Student: The target is H-NS/StpA-binding protein 2 from Edwardsiella: MSTIEFLHKFRKVNNSESLEKLFDHLNYSLHDEKEIINMYRAADHRRAELVSGGQLFDLGCVPKEIWHYVV

The starting nanobody, numbered sequentially along its chain, is: QVQLVESGGGSVQAGGSLRLSCAASGSSVSDLSMAWFRQAPGKGREGVAVIDLSTYYADAVKGRFTISQDNAKNTLYLQMNSLKPEDTAMYYCAATAFPIAPQFVFRTDAWDYWGQGTQVTVSS

Backbone model:
Amino acid sequence: MSTIEFLHKFRKVNNSESLEKLFDHLNYSLHDEKEIINMYRAADHRRAELVSGGQLFDLGCVPKEIWHYVV
Amino acid sequence: QVQLVESGGGSVQAGGSLRLSCAASGSSVSDLSMAWFRQAPGKGREGVAVIDLSTYYADAVKGRFTISQDNAKNTLYLQMNSLKPEDTAMYYCAATAFPIAPQFVFRTDAWDYWGQGTQVTVSS
């Protein structure tokens, strides 16, 4: 599963509590490290969107100043 | 779309120093996570140093190597001091436009853009 496919899953939830529950489930259930890395990228991307008042960003376009709040 | 070109490799005696450069184009280095990896003959590619929100070093190079960047020149550097024969490798610059969790910074899968490499040879 790619980063964009994981992001589509994370965008179905709209608050940090639901996001972290989905992240924890995926982190437990995934075994392929490439998929885990893709999932982590998507989760950080969605965290950045939620802390930005729900603003959507294209992949790879999260401003680096926001990275401090999501990593 | 991001292109990386390494330079500054060469041959040096043990105890010597070299500075590697990685010129980036297509994006500003200030917007990227960046790293140096290396590959010795017959071995896999291993992480050396990473710069993003923090800096990370492989244990084998701590205290000897320093990663840095110059935003005005859009260039990443690796200052290598006290070089040892075991530092002999092809050195690669790597980058991504994503933050990387600390446990993945030395994973090759975490990096999207790669240079062609520059050879460093350290003789005893």

All structures and binding outcomes here are computed predictions, not measurements.

What does F98→Y + R107→S + D109→L do in the nanobody's CDR3?

Tutor: Predicted binding is about the same, so the starting design remains our template. Y98 keeps the target's R41 but loses its L59 and G60. S107 trades a salt bridge to target E33 for a hydrogen bond, while L109 adds packing there and a backbone hydrogen bond to target K34. Gains and losses may cancel.

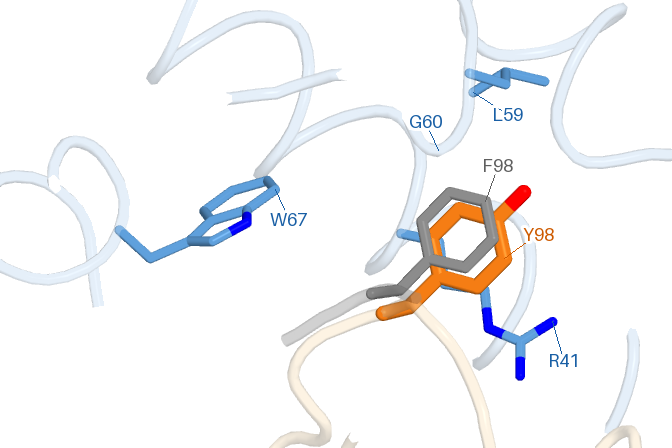
F98→Y, with the old side chain gray, the new one orange, and target R41, L59, G60 and W67 blue. Each close-up shows one of several predicted models, with close polar atoms joined by dashes; the discussion ignores those that don't recur across predictions.

Student: What about D31→S + S54→K?

Tutor: Expected binding hardly changes, and the template stays. Position 31 in CDR1 only grazes target K64 and W67 either way, and position 54 in CDR2 makes no lasting contact.

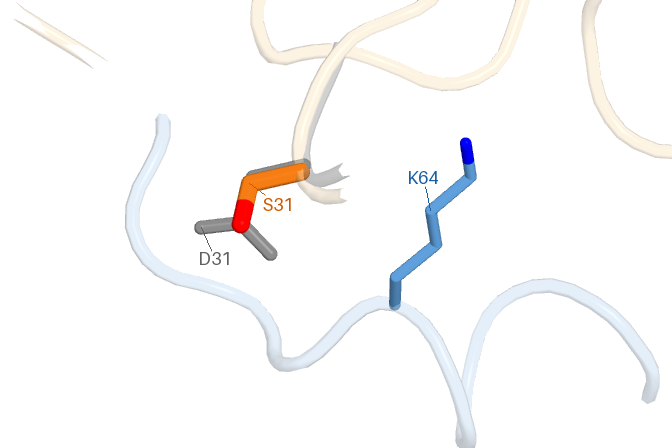
D31→S with target K64.

Student: And S33→I + F104→V?

Tutor: This mutant is expected to be a far weaker binder, and has no reliable modelled position on the target. In the template, CDR1's S33 just brushes target W67, but CDR3's F104 rests against the target's helical I36, I37 and Y40. Valine may be too short for that hydrophobic patch, though either change could be responsible.

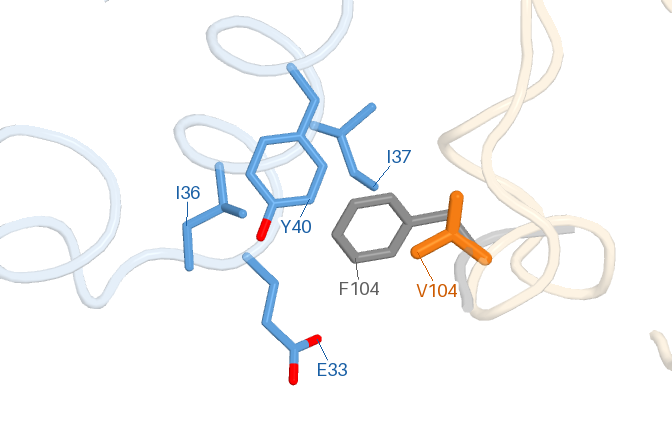
F104→V with target E33, I36, I37 and Y40.

Student: How does T96→D + P99→V fare?

Tutor: A much weaker binder is expected, with its placement uncertain. In CDR3, T96 hydrogen-bonds to target R41, and P99 lies against target W67 and V71. Proline's ring suits an aromatic face and restrains the loop, so replacing it could cost both packing and shape.

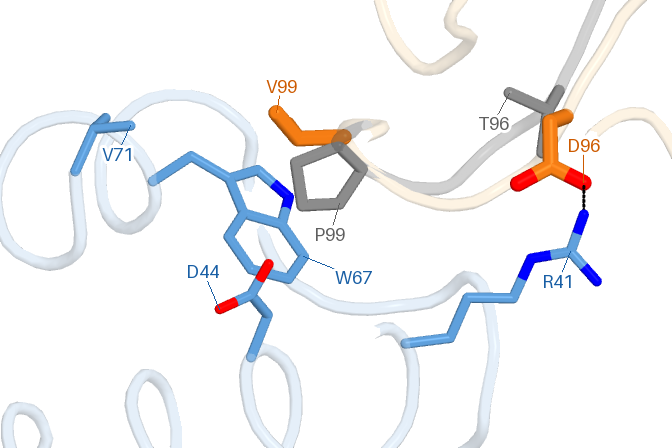
P99→V and T96→D with target R41, D44, W67 and V71.

Student: What happens with D52→E + L53→Y + F98→S?

Tutor: Predicted binding falls sharply, and no dependable complex emerges. In CDR2, D52 scarcely reaches target K64, while L53 sits against target W67 and H68. Tyrosine might crowd that spot, and serine probably cannot replace the packing of the binder's F98.

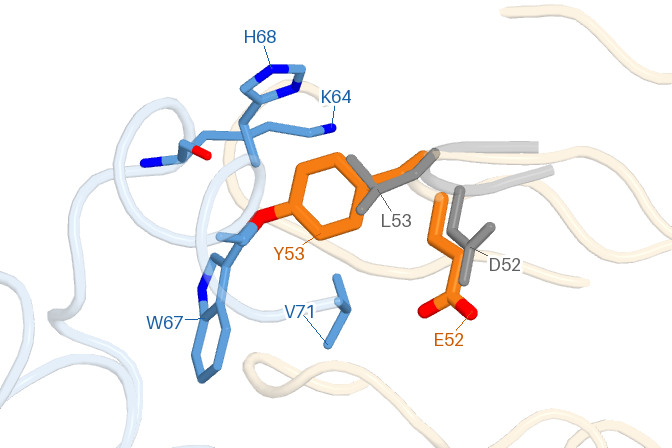
L53→Y and D52→E with target K64, W67, H68 and V71.

Student: And D31→W + D112→E?

Tutor: It too is expected to bind far more weakly, with no trustworthy structure to show why. Tryptophan adds bulk at the interface's edge, and glutamate's extra length could disturb the salt bridge from CDR3's D112 to target R41.

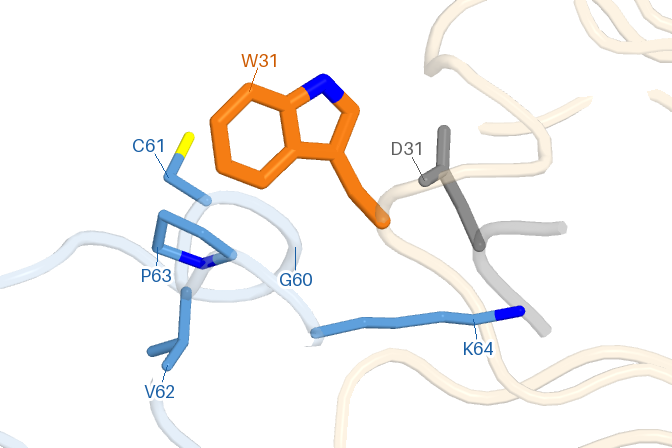
D31→W with target G60, C61, V62, P63 and K64.

Student: What does S54→K + F98→E + R107→K give?

Tutor: This mutant is expected to be a stronger binder and becomes the template. Where F98 only packed, E98 hydrogen-bonds to the target's H45 and G60 backbone while lying against its R41. A carboxylate plausibly suits these donors and the nearby positive charge. K107 preserves the salt bridge to target E33 and adds packing against I37, while K54 still has no stable contact. The binder's T96 loses its hydrogen bond. E98 is an appealing explanation, but it isn't tested alone.

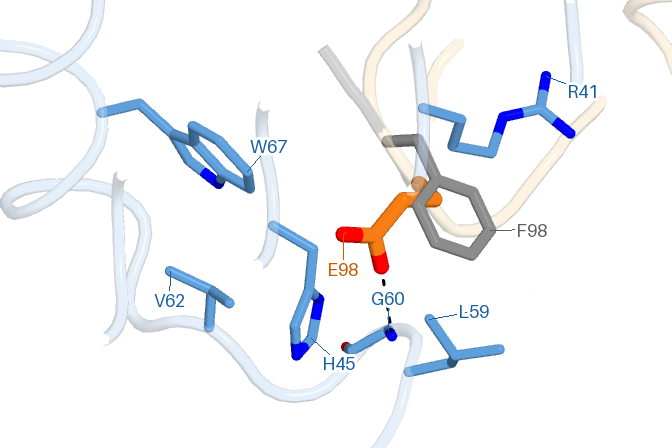
F98→E with target R41, H45, L59, G60, V62 and W67.

Student: From there, what about S30→D + L53→I + E98→Q?

Tutor: Expect a far weaker binder. CDR1's D30 gains a salt bridge to target K64, and I53 keeps leucine's contacts with target W67 and V71. Q98, however, loses the hydrogen bonds to target H45 and G60. Glutamine is nearly glutamate's size but neutral, which suggests that charge matters here.

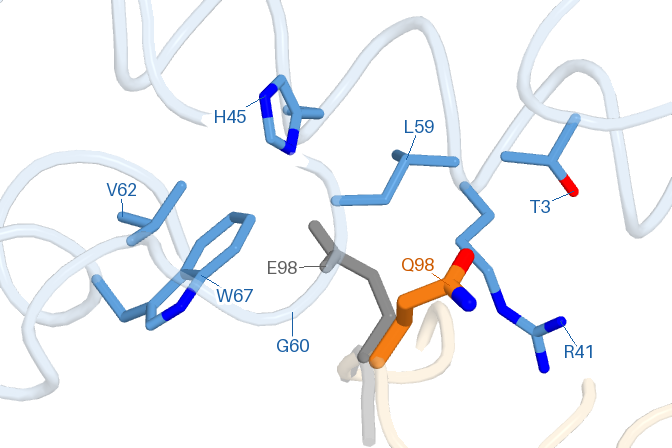
E98→Q with target T3, R41, H45, L59, G60, V62 and W67.

Student: And S30→D + E98→M + K107→L + A110→F?

Tutor: Much weaker binding is predicted, and the mutant cannot be placed with confidence. Methionine cannot reproduce E98's hydrogen bonds, nor leucine K107's salt bridge. Phenylalanine also adds bulk where the backbone of CDR3's A110 bonds to target R41. Any of these could contribute.

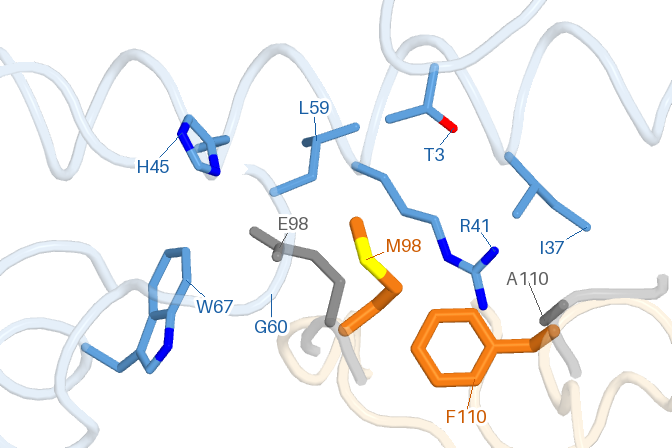
E98→M and A110→F with target I37, R41, H45, L59, G60 and W67.

Student: How about A97→I + I100→P?

Tutor: A stronger binder is expected, and both CDR3 changes enter the template. A97 only skimmed target G60, whereas the larger I97 packs against the target loop at L59 and G60. The binder's E98 also gains contact with target W67. Position 100 hardly meets target R41 before or after, so any benefit from proline may come from stiffening CDR3.

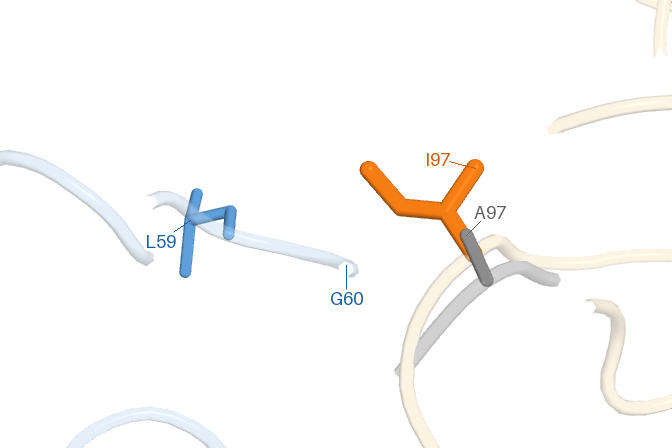
A97→I with target L59 and G60.

Student: What comes of T96→S + E98→R + P99→G?

Tutor: The mutant is expected to be a far weaker binder, without a credible bound arrangement. Arginine would bring positive charge near target R41 and forfeit glutamate's hydrogen bonds. Glycine removes the ring that met target W67 and probably loosens the loop.

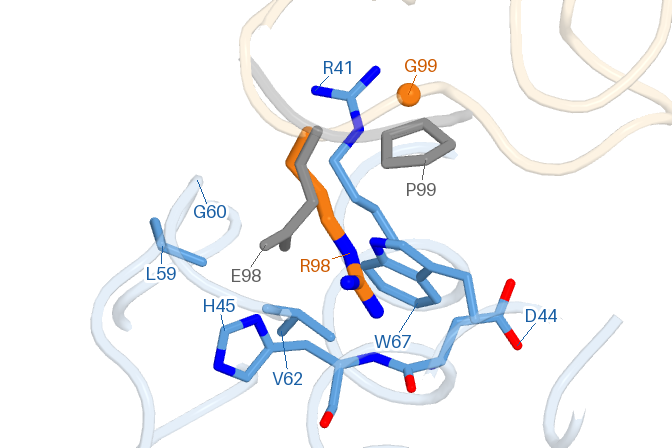
E98→R and P99→G, laid onto the template's pose, with target R41, D44, H45, L59, G60 and W67.

Student: And T96→Q + P99→M + A110→D?

Tutor: Expected binding is much weaker, which the contacts don't explain. D110 gains a salt bridge to target R41 and packing against I37, M99 still meets target W67, and Q96 remains marginal. Losing proline's rigidity is one possible cost.

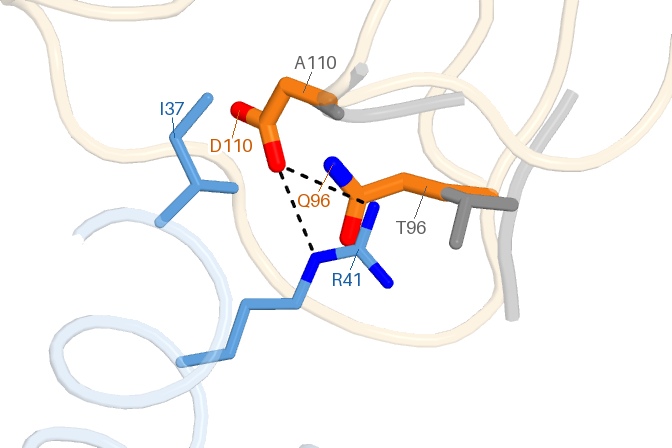
A110→D and T96→Q with target I37 and R41.

Student: What does I97→A + K107→S do?

Tutor: It is expected to make a weaker binder. A97 gives up the packing against target L59 and G60, while the short S107 loses the salt bridge to target E33 and most contact with I37. Either loss could matter, although serine at 107 was tolerated in the first mutant, alongside different changes.

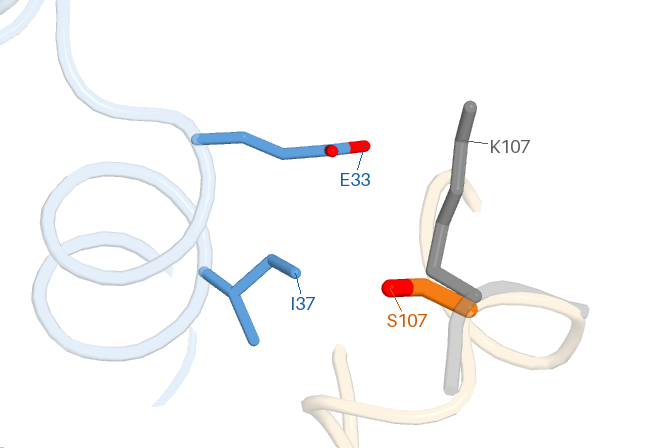
K107→S with target E33 and I37.

Student: What about T96→V + I97→D + E98→Y + D109→G?

Tutor: The prediction is a far weaker binder. D97 gains a salt bridge to target R41, but Y98 lacks glutamate's hydrogen bonds, G109 swaps packing against target K34 for a backbone hydrogen bond, and the binder's A110 loses its bond to R41. Tyrosine seemed acceptable in place of phenylalanine at 98, but may be a poor substitute for glutamate.

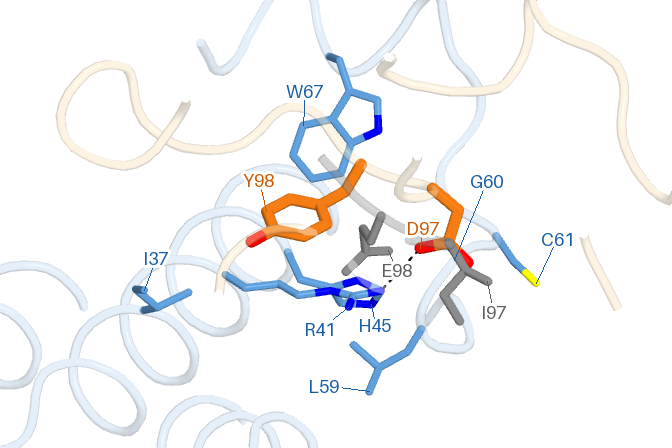
E98→Y and I97→D with target I37, R41, H45, L59, G60 and W67.

Student: And D52→G + Q103→K + F104→M + D109→L?

Tutor: This one is expected to be a stronger binder and takes over as the template. D109 held a negative charge close to the target's acidic E33. L109 removes that likely repulsion, packs against target E33 and K34, and makes a backbone hydrogen bond to K34. M104 keeps target I37 and Y40 but loses I36, K103 lies against Y40 as glutamine did, and position 52 still has no steady partner. Elsewhere, the binder's P102 gains target V71, while I97 loses its packing. L109 also appeared in the first mutant without a net gain, so it can't take sole credit.

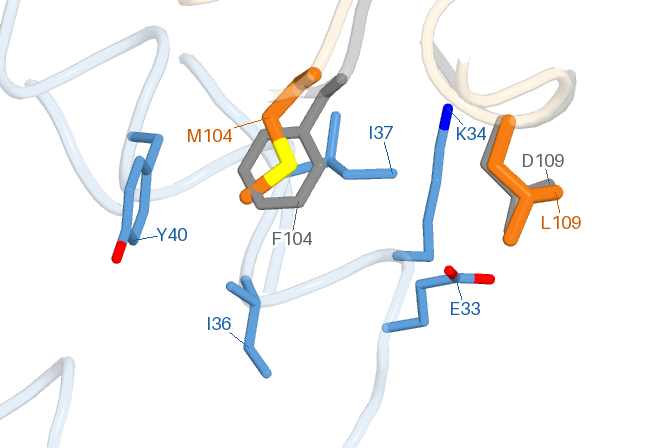
D109→L and F104→M with target E33, K34, I36, I37 and Y40.

Student: How does I97→W + K107→I fare?

Tutor: A much weaker binder is expected. W97, like the isoleucine it replaces, only grazes target G60. I107 still packs against target I37 but loses the salt bridge to E33. The missing charge is a plausible cause, though tryptophan's bulk may also hurt.

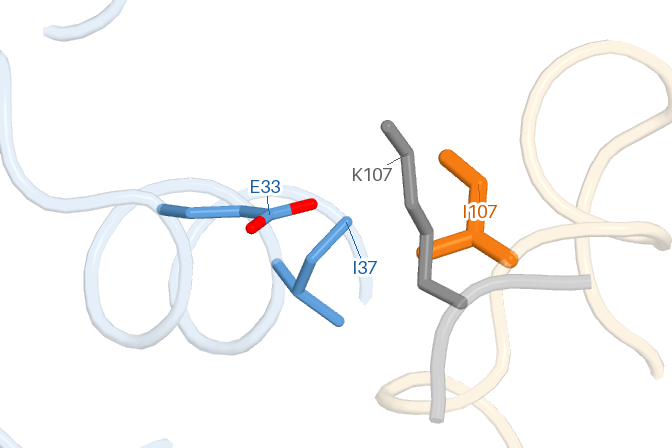
K107→I with target E33 and I37.

Student: Which design comes out best overall?

Tutor: The current template, which is expected to be a far stronger binder than the start. It carries D52→G + S54→K + A97→I + F98→E + I100→P + Q103→K + F104→M + R107→K + D109→L.

Its sequence is: QVQLVESGGGSVQAGGSLRLSCAASGSSVSDLSMAWFRQAPGKGREGVAVIGLKTYYADAVKGRFTISQDNAKNTLYLQMNSLKPEDTAMYYCAATIEPPAPKMVFKTLAWDYWGQGTQVTVSS

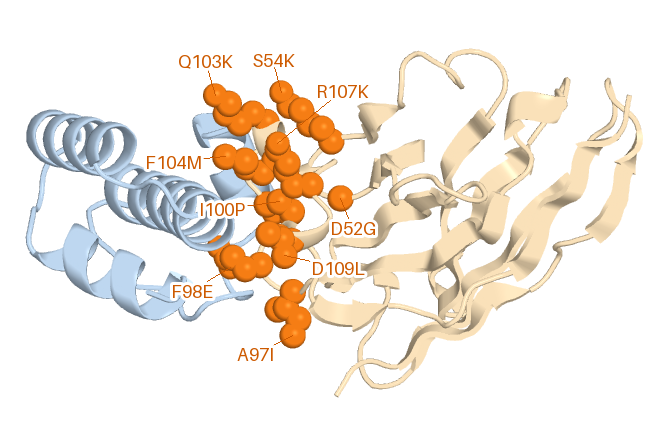
The final complex, with the target pale blue, the binder pale orange, and side chains that differ from the start as orange spheres.

Student: What does this target want from a binder?

Tutor: The predictions favor an interface carried mainly by CDR3. They favor glutamate at 98, lying against target R41 and hydrogen-bonding to its H45 and G60 backbone. Near target E33, they favor a long, positive side chain at 107 and a nonpolar one such as leucine at 109. Position 104 suits a sizeable hydrophobic residue against target I37 and Y40, while proline at 99 and leucine at 53 cover target W67. Backbone hydrogen bonds link binder positions 30 and 110 to target K64 and R41, respectively.

The predictions discourage replacing the binder's E98 or P99, shrinking 104 to valine, or removing the charge from K107. Extra salt bridges from positions 30, 97 or 110 don't rescue the mutants that carry them. Since every mutant combines changes, each preference for a single position remains an inference.